# Design review: a nanobody against a Vagococcus PduM family protein

Target, a PduM family microcompartment protein from Vagococcus (possibly a single domain): MDEEKLVQLIKEKLIARETAKTVFSYQHYGQINASPDSSIFKNYRRVEFNGVSIQLMNDLYRCEKTPWIDWILTGISYQTVFYFEINQFILPFIPWKMLTGWPINFIISTCEVHAFQESMITRSMIVGLLESSYLVKLNHQKITGEALELIKRKKIQVIERSNQSCIWEK

Starting nanobody (VHH): QLQLVESGGGLVQAGGSLRLSCTASGSTNAWGWFRQGPGKEREFVAYIIVSDGTPYYADSVKGRFTISRDNAKNTLYLQMNSLKSEDTAVYYCAAVPYTPNLNAVWGKGTRVTVSS

Folding the sequences together gives this model.
Amino acid sequence: MDEEKLVQLIKEKLIARETAKTVFSYQHYGQINASPDSSIFKNYRRVEFNGVSIQLMNDLYRCEKTPWIDWILTGISYQTVFYFEINQFILPFIPWKMLTGWPINFIISTCEVHAFQESMITRSMIVGLLESSYLVKLNHQKITGEALELIKRKKIQVIERSNQSCIWEK
Amino acid sequence: QLQLVESGGGLVQAGGSLRLSCTASGSTNAWGWFRQGPGKEREFVAYIIVSDGTPYYADSVKGRFTISRDNAKNTLYLQMNSLKSEDTAVYYCAAVPYTPNLNAVWGKGTRVTVSS
């Protein structure tokens, strides 16, 4: 195989990985306390978990030494993009630092969940968000008029969450 | 506003059993139990989302604890069997009210002490 053909094949595989995704049911794997194989991270850029529980959030926040946590940390080192599908009713129990700063994307149904640490939510923070996303805000955070206009245009759903309901954060 | 009242805490010998109750003043979308041991952070114990009815448990309590509810009494239960000293904590009921607002409401807690 000449060098030009090899380089082209490698490029094609890298492009395929960048758009590839796979989906797992966390409820199944959590029950058997096992993880998928790490070869997944070489073939898939995007990994989604359905049925994510409060237990997984607790274990991630505490950095527990479990097969699932070790597997997720390995995927992060491969720059894998993780998506956790959650029921909206567990949203009050996800640590604020995890929602705002961790390299894990939360989704409700098919819509991404976003949250910010800043006390003022500005237009520049909203511009990159997908249409129909969820924006979770704390009671004390303010949204500028320009951000509100863009939120309405993008049909972003604003969910208010009380600071005091976040039980894992110090 | 939704109110939650826990009861059933107390002193129990290791290996014993205890049942906690949480009575809600109104309807919920989801509710469950959390606990805070001495010198520890509050942690998840068990949870139910009302619409699917599937219970969820922390690994540390699976097989020993059972969450259940009585819709007629608007009450959530936590049956705790084979209790260990590590189960010593204040147990809190938490719920997401049946409203558009997703703010969690917390009870005042009930103390469980497991003696060896």

Residues are numbered sequentially along each chain, without an antibody numbering scheme. The site centers on a hydrophobic patch formed by target I54, F89, I90 and F93. It extends to the target's strand I159–R161 and the following loop, which carries S162, I167, W168 and K170.

In the starting design, binder F34, Y47, A94, V96, A104 and W106 gather around target F93. Binder F44 rests against target I54 and Q55, while binder E41 and E43 form salt bridges with target K170 and R62, respectively. All structures and outcomes here are computed predictions, untested by experiment.

## 1. N103S

Changing binder N103 to serine is predicted to be harmless, with no real gain either. The asparagine lies against target R161 and S162 and hydrogen-bonds to the S162 backbone. Serine keeps that bond and gives up the packing, which suggests that a small polar side chain is enough here. The starting design remains the best so far.

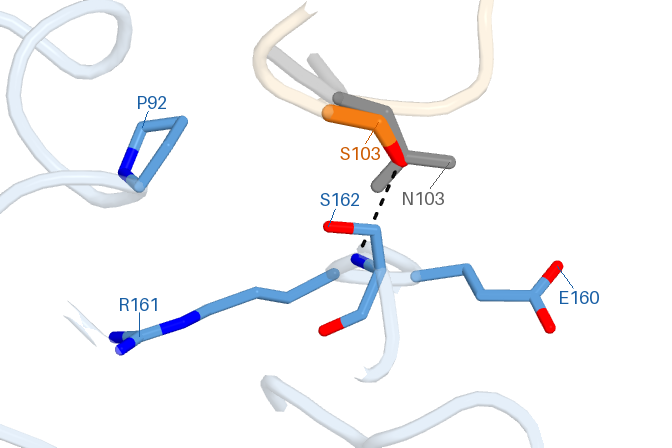
N103S near target P92, E160, R161 and S162, with the old side chain gray, the new one orange and target residues blue. Throughout, dashed lines are the polar contacts of just the one model drawn; a bond that most other predictions lack is treated as absent in the text.

## 2. Y47F

The binder mutation Y47F is predicted to leave binding about the same. Removing the hydroxyl eliminates a hydrogen bond to the backbone of target F89. Contact with target I90 also goes, but the ring stays against I54 and F93. The hydroxyl therefore seems dispensable. The mutation is not carried forward from this trial.

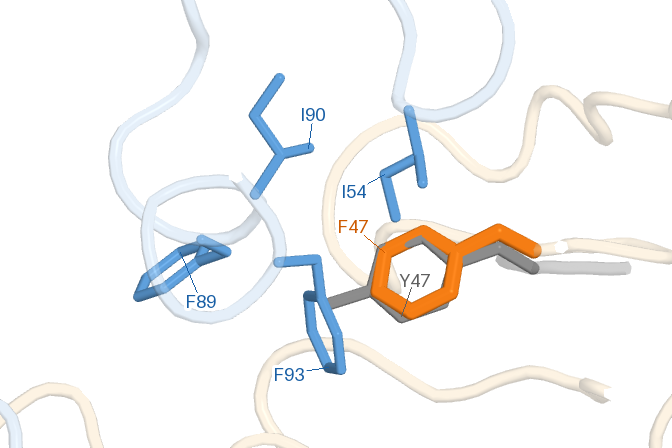
Y47F beside target I54, F89, I90 and F93.

## 3. N29E and Y47M

Together, N29E and Y47M are predicted to weaken binding greatly. Binder N29 originally touches target F89, and binder Y47 covers part of the hydrophobic patch. The variant cannot be placed reliably on the target, so its contacts are unknown. Either a new charge beside F89 or the loss of the binder's ring could be responsible. Neither mutation is kept.

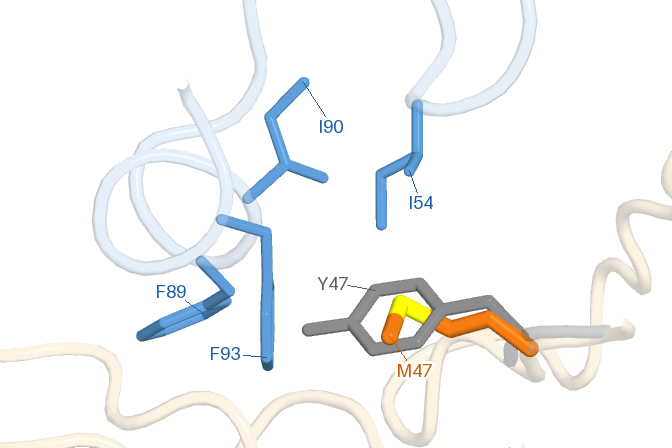
Y47M laid onto the earlier design's pose, with target I54, F89, I90 and F93.

## 4. N29G, N101V and L102P

A binder carrying N29G, N101V and L102P is predicted to bind far worse. Beforehand, binder N29 meets target F89, binder N101 only grazes target E160, and binder L102 lies against target Q88, F89 and I159. No dependable binding arrangement emerges afterward. Glycine removes a side chain and proline restricts the backbone, but the effects of the three mutations cannot be separated. The starting design stands.

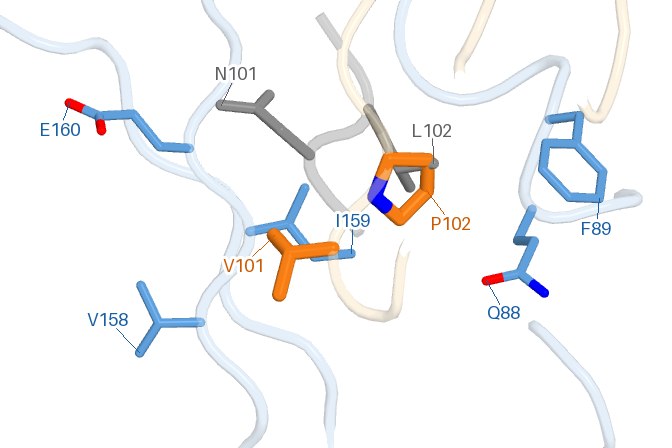
L102P and N101V near target Q88, F89, V158, I159 and E160.

## 5. L102G and A104P

Pairing L102G with A104P is predicted to be very harmful. Glycine removes the leucine that reaches target Q88, F89 and I159, while proline replaces a small alanine against target F93. Lost hydrophobic contact or a distorted binder loop would be plausible causes, although the variant's placement is too uncertain to show either. The pair is dropped.

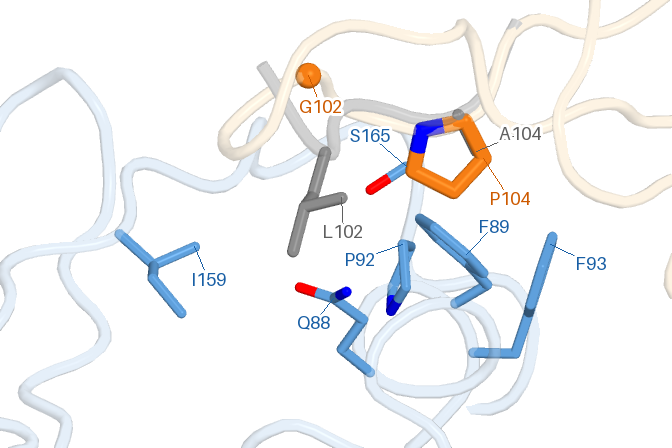
L102G and A104P overlaid on the earlier pose, near target Q88, F89, F93 and I159.

## 6. N29D

On its own, N29D is predicted to weaken binding sharply. Aspartate is nearly the size of asparagine, but it is negatively charged and lacks the amide's hydrogen-bond donor. That charge may be poorly tolerated against the ring of target F89, though there is no trustworthy pose to confirm it. The binder keeps N29.

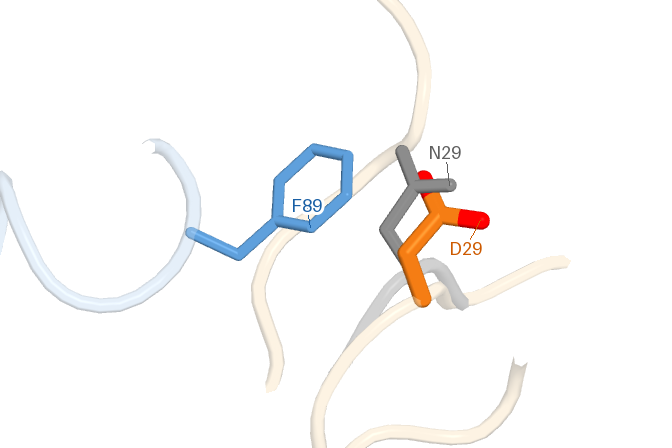
N29D laid onto the earlier pose beside target F89.

## 7. N29Y

With N29Y, the nanobody is predicted to bind much worse. Tyrosine could in principle stack on target F89, which the asparagine touches, yet the variant finds no convincing position on the target. Since both a charged residue of similar size and a bulky neutral one fare badly, this spot may need a compact, uncharged side chain. N29 stays.

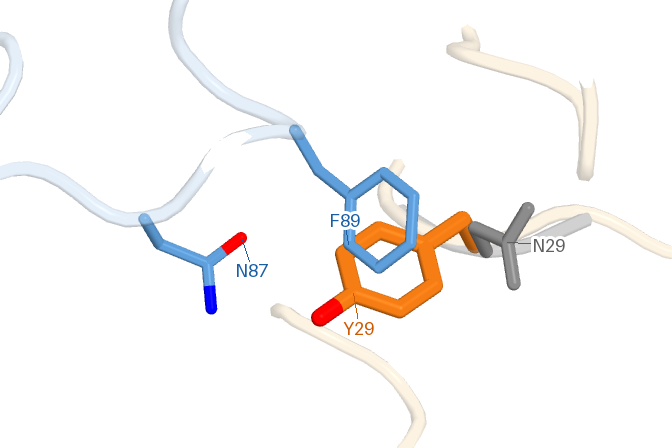
N29Y overlaid on the earlier pose, with target N87 and F89.

## 8. I49M, A94I and L102N

The combination of I49M, A94I and L102N is predicted to be strongly harmful. In the starting design, binder I49 touches target N87 and binder A94 sits against target F93. Isoleucine at 94 might crowd F93, and asparagine at 102 puts a polar group where leucine meets target F89 and I159. Both explanations are conjecture, because the new contacts cannot be determined. None of the mutations is retained.

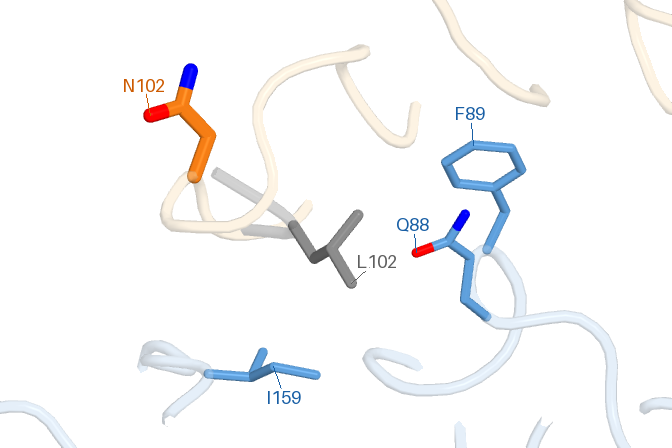
L102N laid onto the earlier pose among target Q88, F89 and I159.

## 9. Y47V, I49Y and L102Y

Introducing Y47V, I49Y and L102Y is predicted to weaken binding severely. Valine has less reach than tyrosine toward target I54, I90 and F93, while the new tyrosines add bulk near target N87 and I159. The modelled complex is too uncertain to tell which change matters. The starting design is still the best so far.

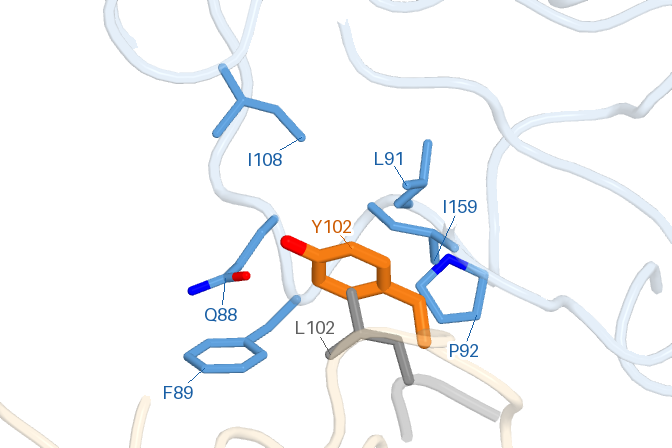
L102Y overlaid on the earlier pose, near target F89, L91, P92 and I159.

## 10. I49N and Y56P

The variant with I49N and Y56P is predicted to bind far worse and is set aside. The original side chains rest on target N87 and S53, respectively, and their replacements cannot be located with confidence. Asparagine reduces the hydrophobic surface, while proline removes an aromatic ring and may disturb the binder's backbone. Either could contribute.

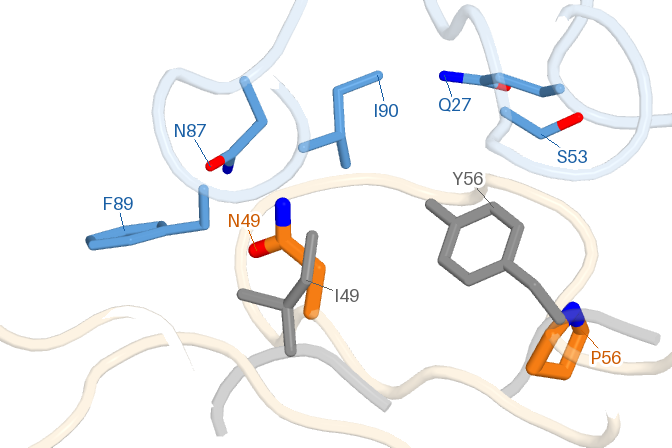
I49N and Y56P with target Q27, S53, N87, F89 and I90.

## 11. N101V

Made alone, N101V is predicted to be helpful. Where asparagine only brushes target E160, valine settles against both E160 and S162. Neighboring binder L102 gains a backbone-to-backbone hydrogen bond with target S162, although hydrogen bonds from binder R42 to target W168 and from binder N103 to target S162 are lost.

Valine favors an extended backbone and may help align this binder loop with the target's strand. The result also suggests that the loss in trial 4 involves N29G, L102P or both. The N101V variant becomes the best design so far.

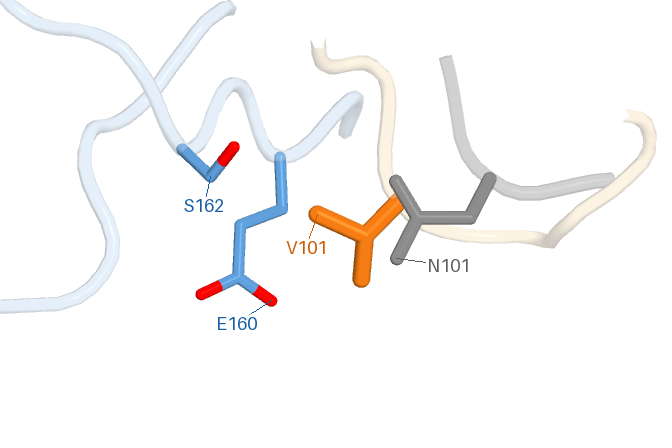
N101V beside target E160 and S162.

## 12. Y47F and I49Y

Adding Y47F and I49Y to the N101V design is predicted to strengthen binding. The ring at binder position 47 keeps target I54 and trades I90 for F93. At position 49, tyrosine keeps target N87 and trades F89 for I90. Elsewhere, binder V96 gains contact with target F89, and hydrogen bonds form from the binder's R42 backbone to target R62 and from binder N103 to target S162.

The rings may cover the hydrophobic patch better together. Y47F was neutral in the starting design, but neither mutation is isolated in this background. Both are carried forward.

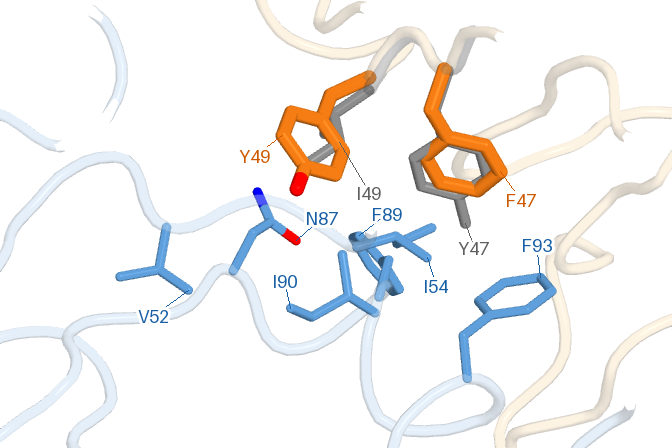
Y47F and I49Y with target I54, N87, F89, I90 and F93.

## 13. Y49I and L102G

Relative to the trial 12 design, Y49I with L102G is predicted to be harmful. Binder position 49 shifts from target I90 back to F89, still touching N87. In the best design so far, binder L102 nestles among target F89, L91, P92 and I159, and its backbone hydrogen-bonds to target E160 and S162. Glycine makes only glancing contact and loses those bonds, and binder V101 comes away from E160 and S162 as well. These losses make L102G the likelier cause, without isolating it. Neither change is adopted here.

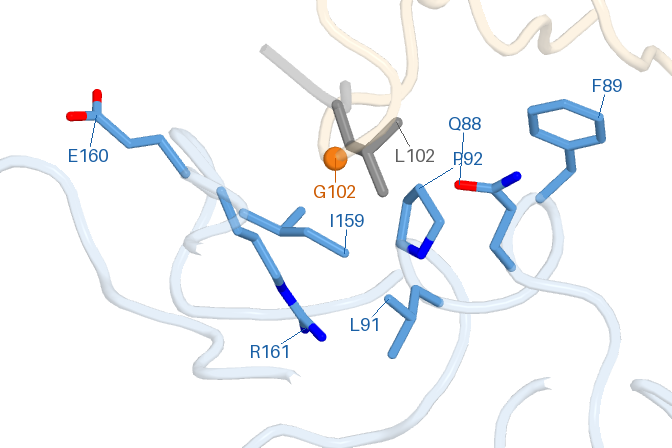
L102G near target F89, L91, P92, I159 and E160.

## 14. Y49I, P55T and Y98S

With Y49I, P55T and Y98S, the nanobody is predicted to bind better than the trial 12 design. Binder I49 again touches target N87 and F89 in place of N87 and I90, and binder A30 gains contact with F89. Position 55 only skims target Q27 before and after, and position 98 has no consistent target contact in either form. The contacts do not clearly explain the gain, and no single mutation can be credited. All three pass into the new best design so far.

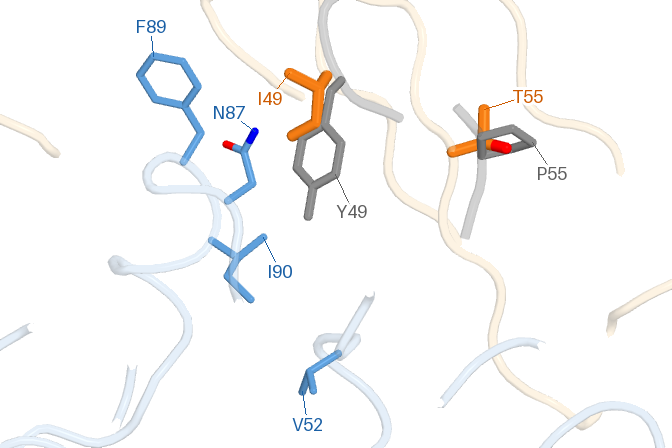
Y49I and P55T with target V52, N87, F89 and I90.

## 15. L102H

Applied to the trial 14 design, L102H is predicted to weaken binding greatly. Histidine touches target Q88 and I159 and hydrogen-bonds to Q88. However, it loses leucine's contacts with target F89, L91 and P92, along with the backbone bonds to E160 and S162. Binder V101 also loses its hold on E160 and S162. A polar ring appears to fit this hydrophobic recess poorly, so L102 is retained.

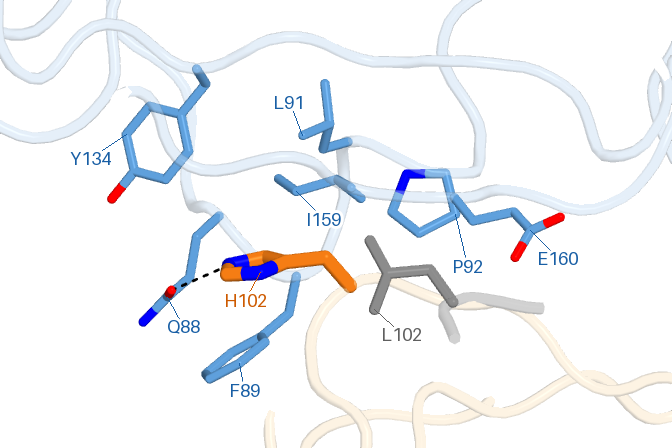
L102H among target Q88, F89, L91, P92, I159 and E160.

## The final design

The best design overall comes from trial 14. It differs from the start by Y47F, P55T, Y98S and N101V, and is predicted to bind far better, with a confidently modelled interface.

Final sequence: QLQLVESGGGLVQAGGSLRLSCTASGSTNAWGWFRQGPGKEREFVAFIIVSDGTTYYADSVKGRFTISRDNAKNTLYLQMNSLKSEDTAVYYCAAVPSTPVLNAVWGKGTRVTVSS

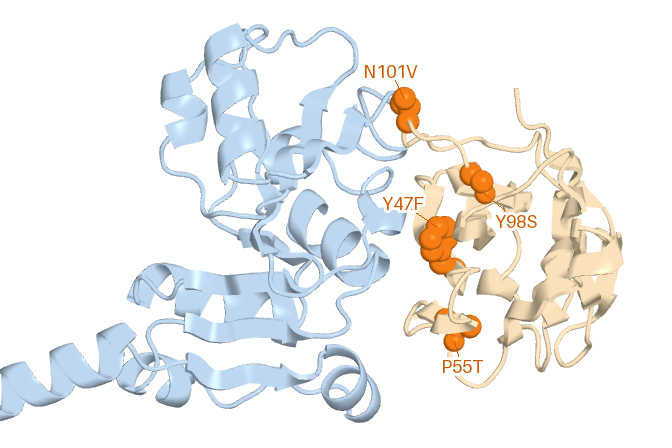
The final complex, with the target pale blue, the binder pale orange and side chains that differ from the start as orange spheres.

## What this target wants

The predictions favor hydrophobic cover around target F93, supplied by binder F34, F47, A94, V96, A104 and W106. Position 47 accepts either phenylalanine or tyrosine, while the others are not tested individually. Nearby position 49 holds isoleucine or tyrosine in the better designs.

Along target I159–S162, the predictions favor valine at binder 101 and leucine at 102. The leucine fills the recess lined by target F89, L91, P92 and I159 while its backbone pairs with E160 and S162. A small hydrogen-bonding residue suits binder 103, and asparagine is preferred at binder 29, beside target F89.

The clearest mutations to avoid are N29D, N29Y and L102H, each predicted to be very harmful alone. Every other replacement of L102, nonaromatic residues at 47, isoleucine at 94 and prolines at 56 or 104 also occur in variants predicted to bind worse, but only alongside other mutations, so their individual costs remain uncertain.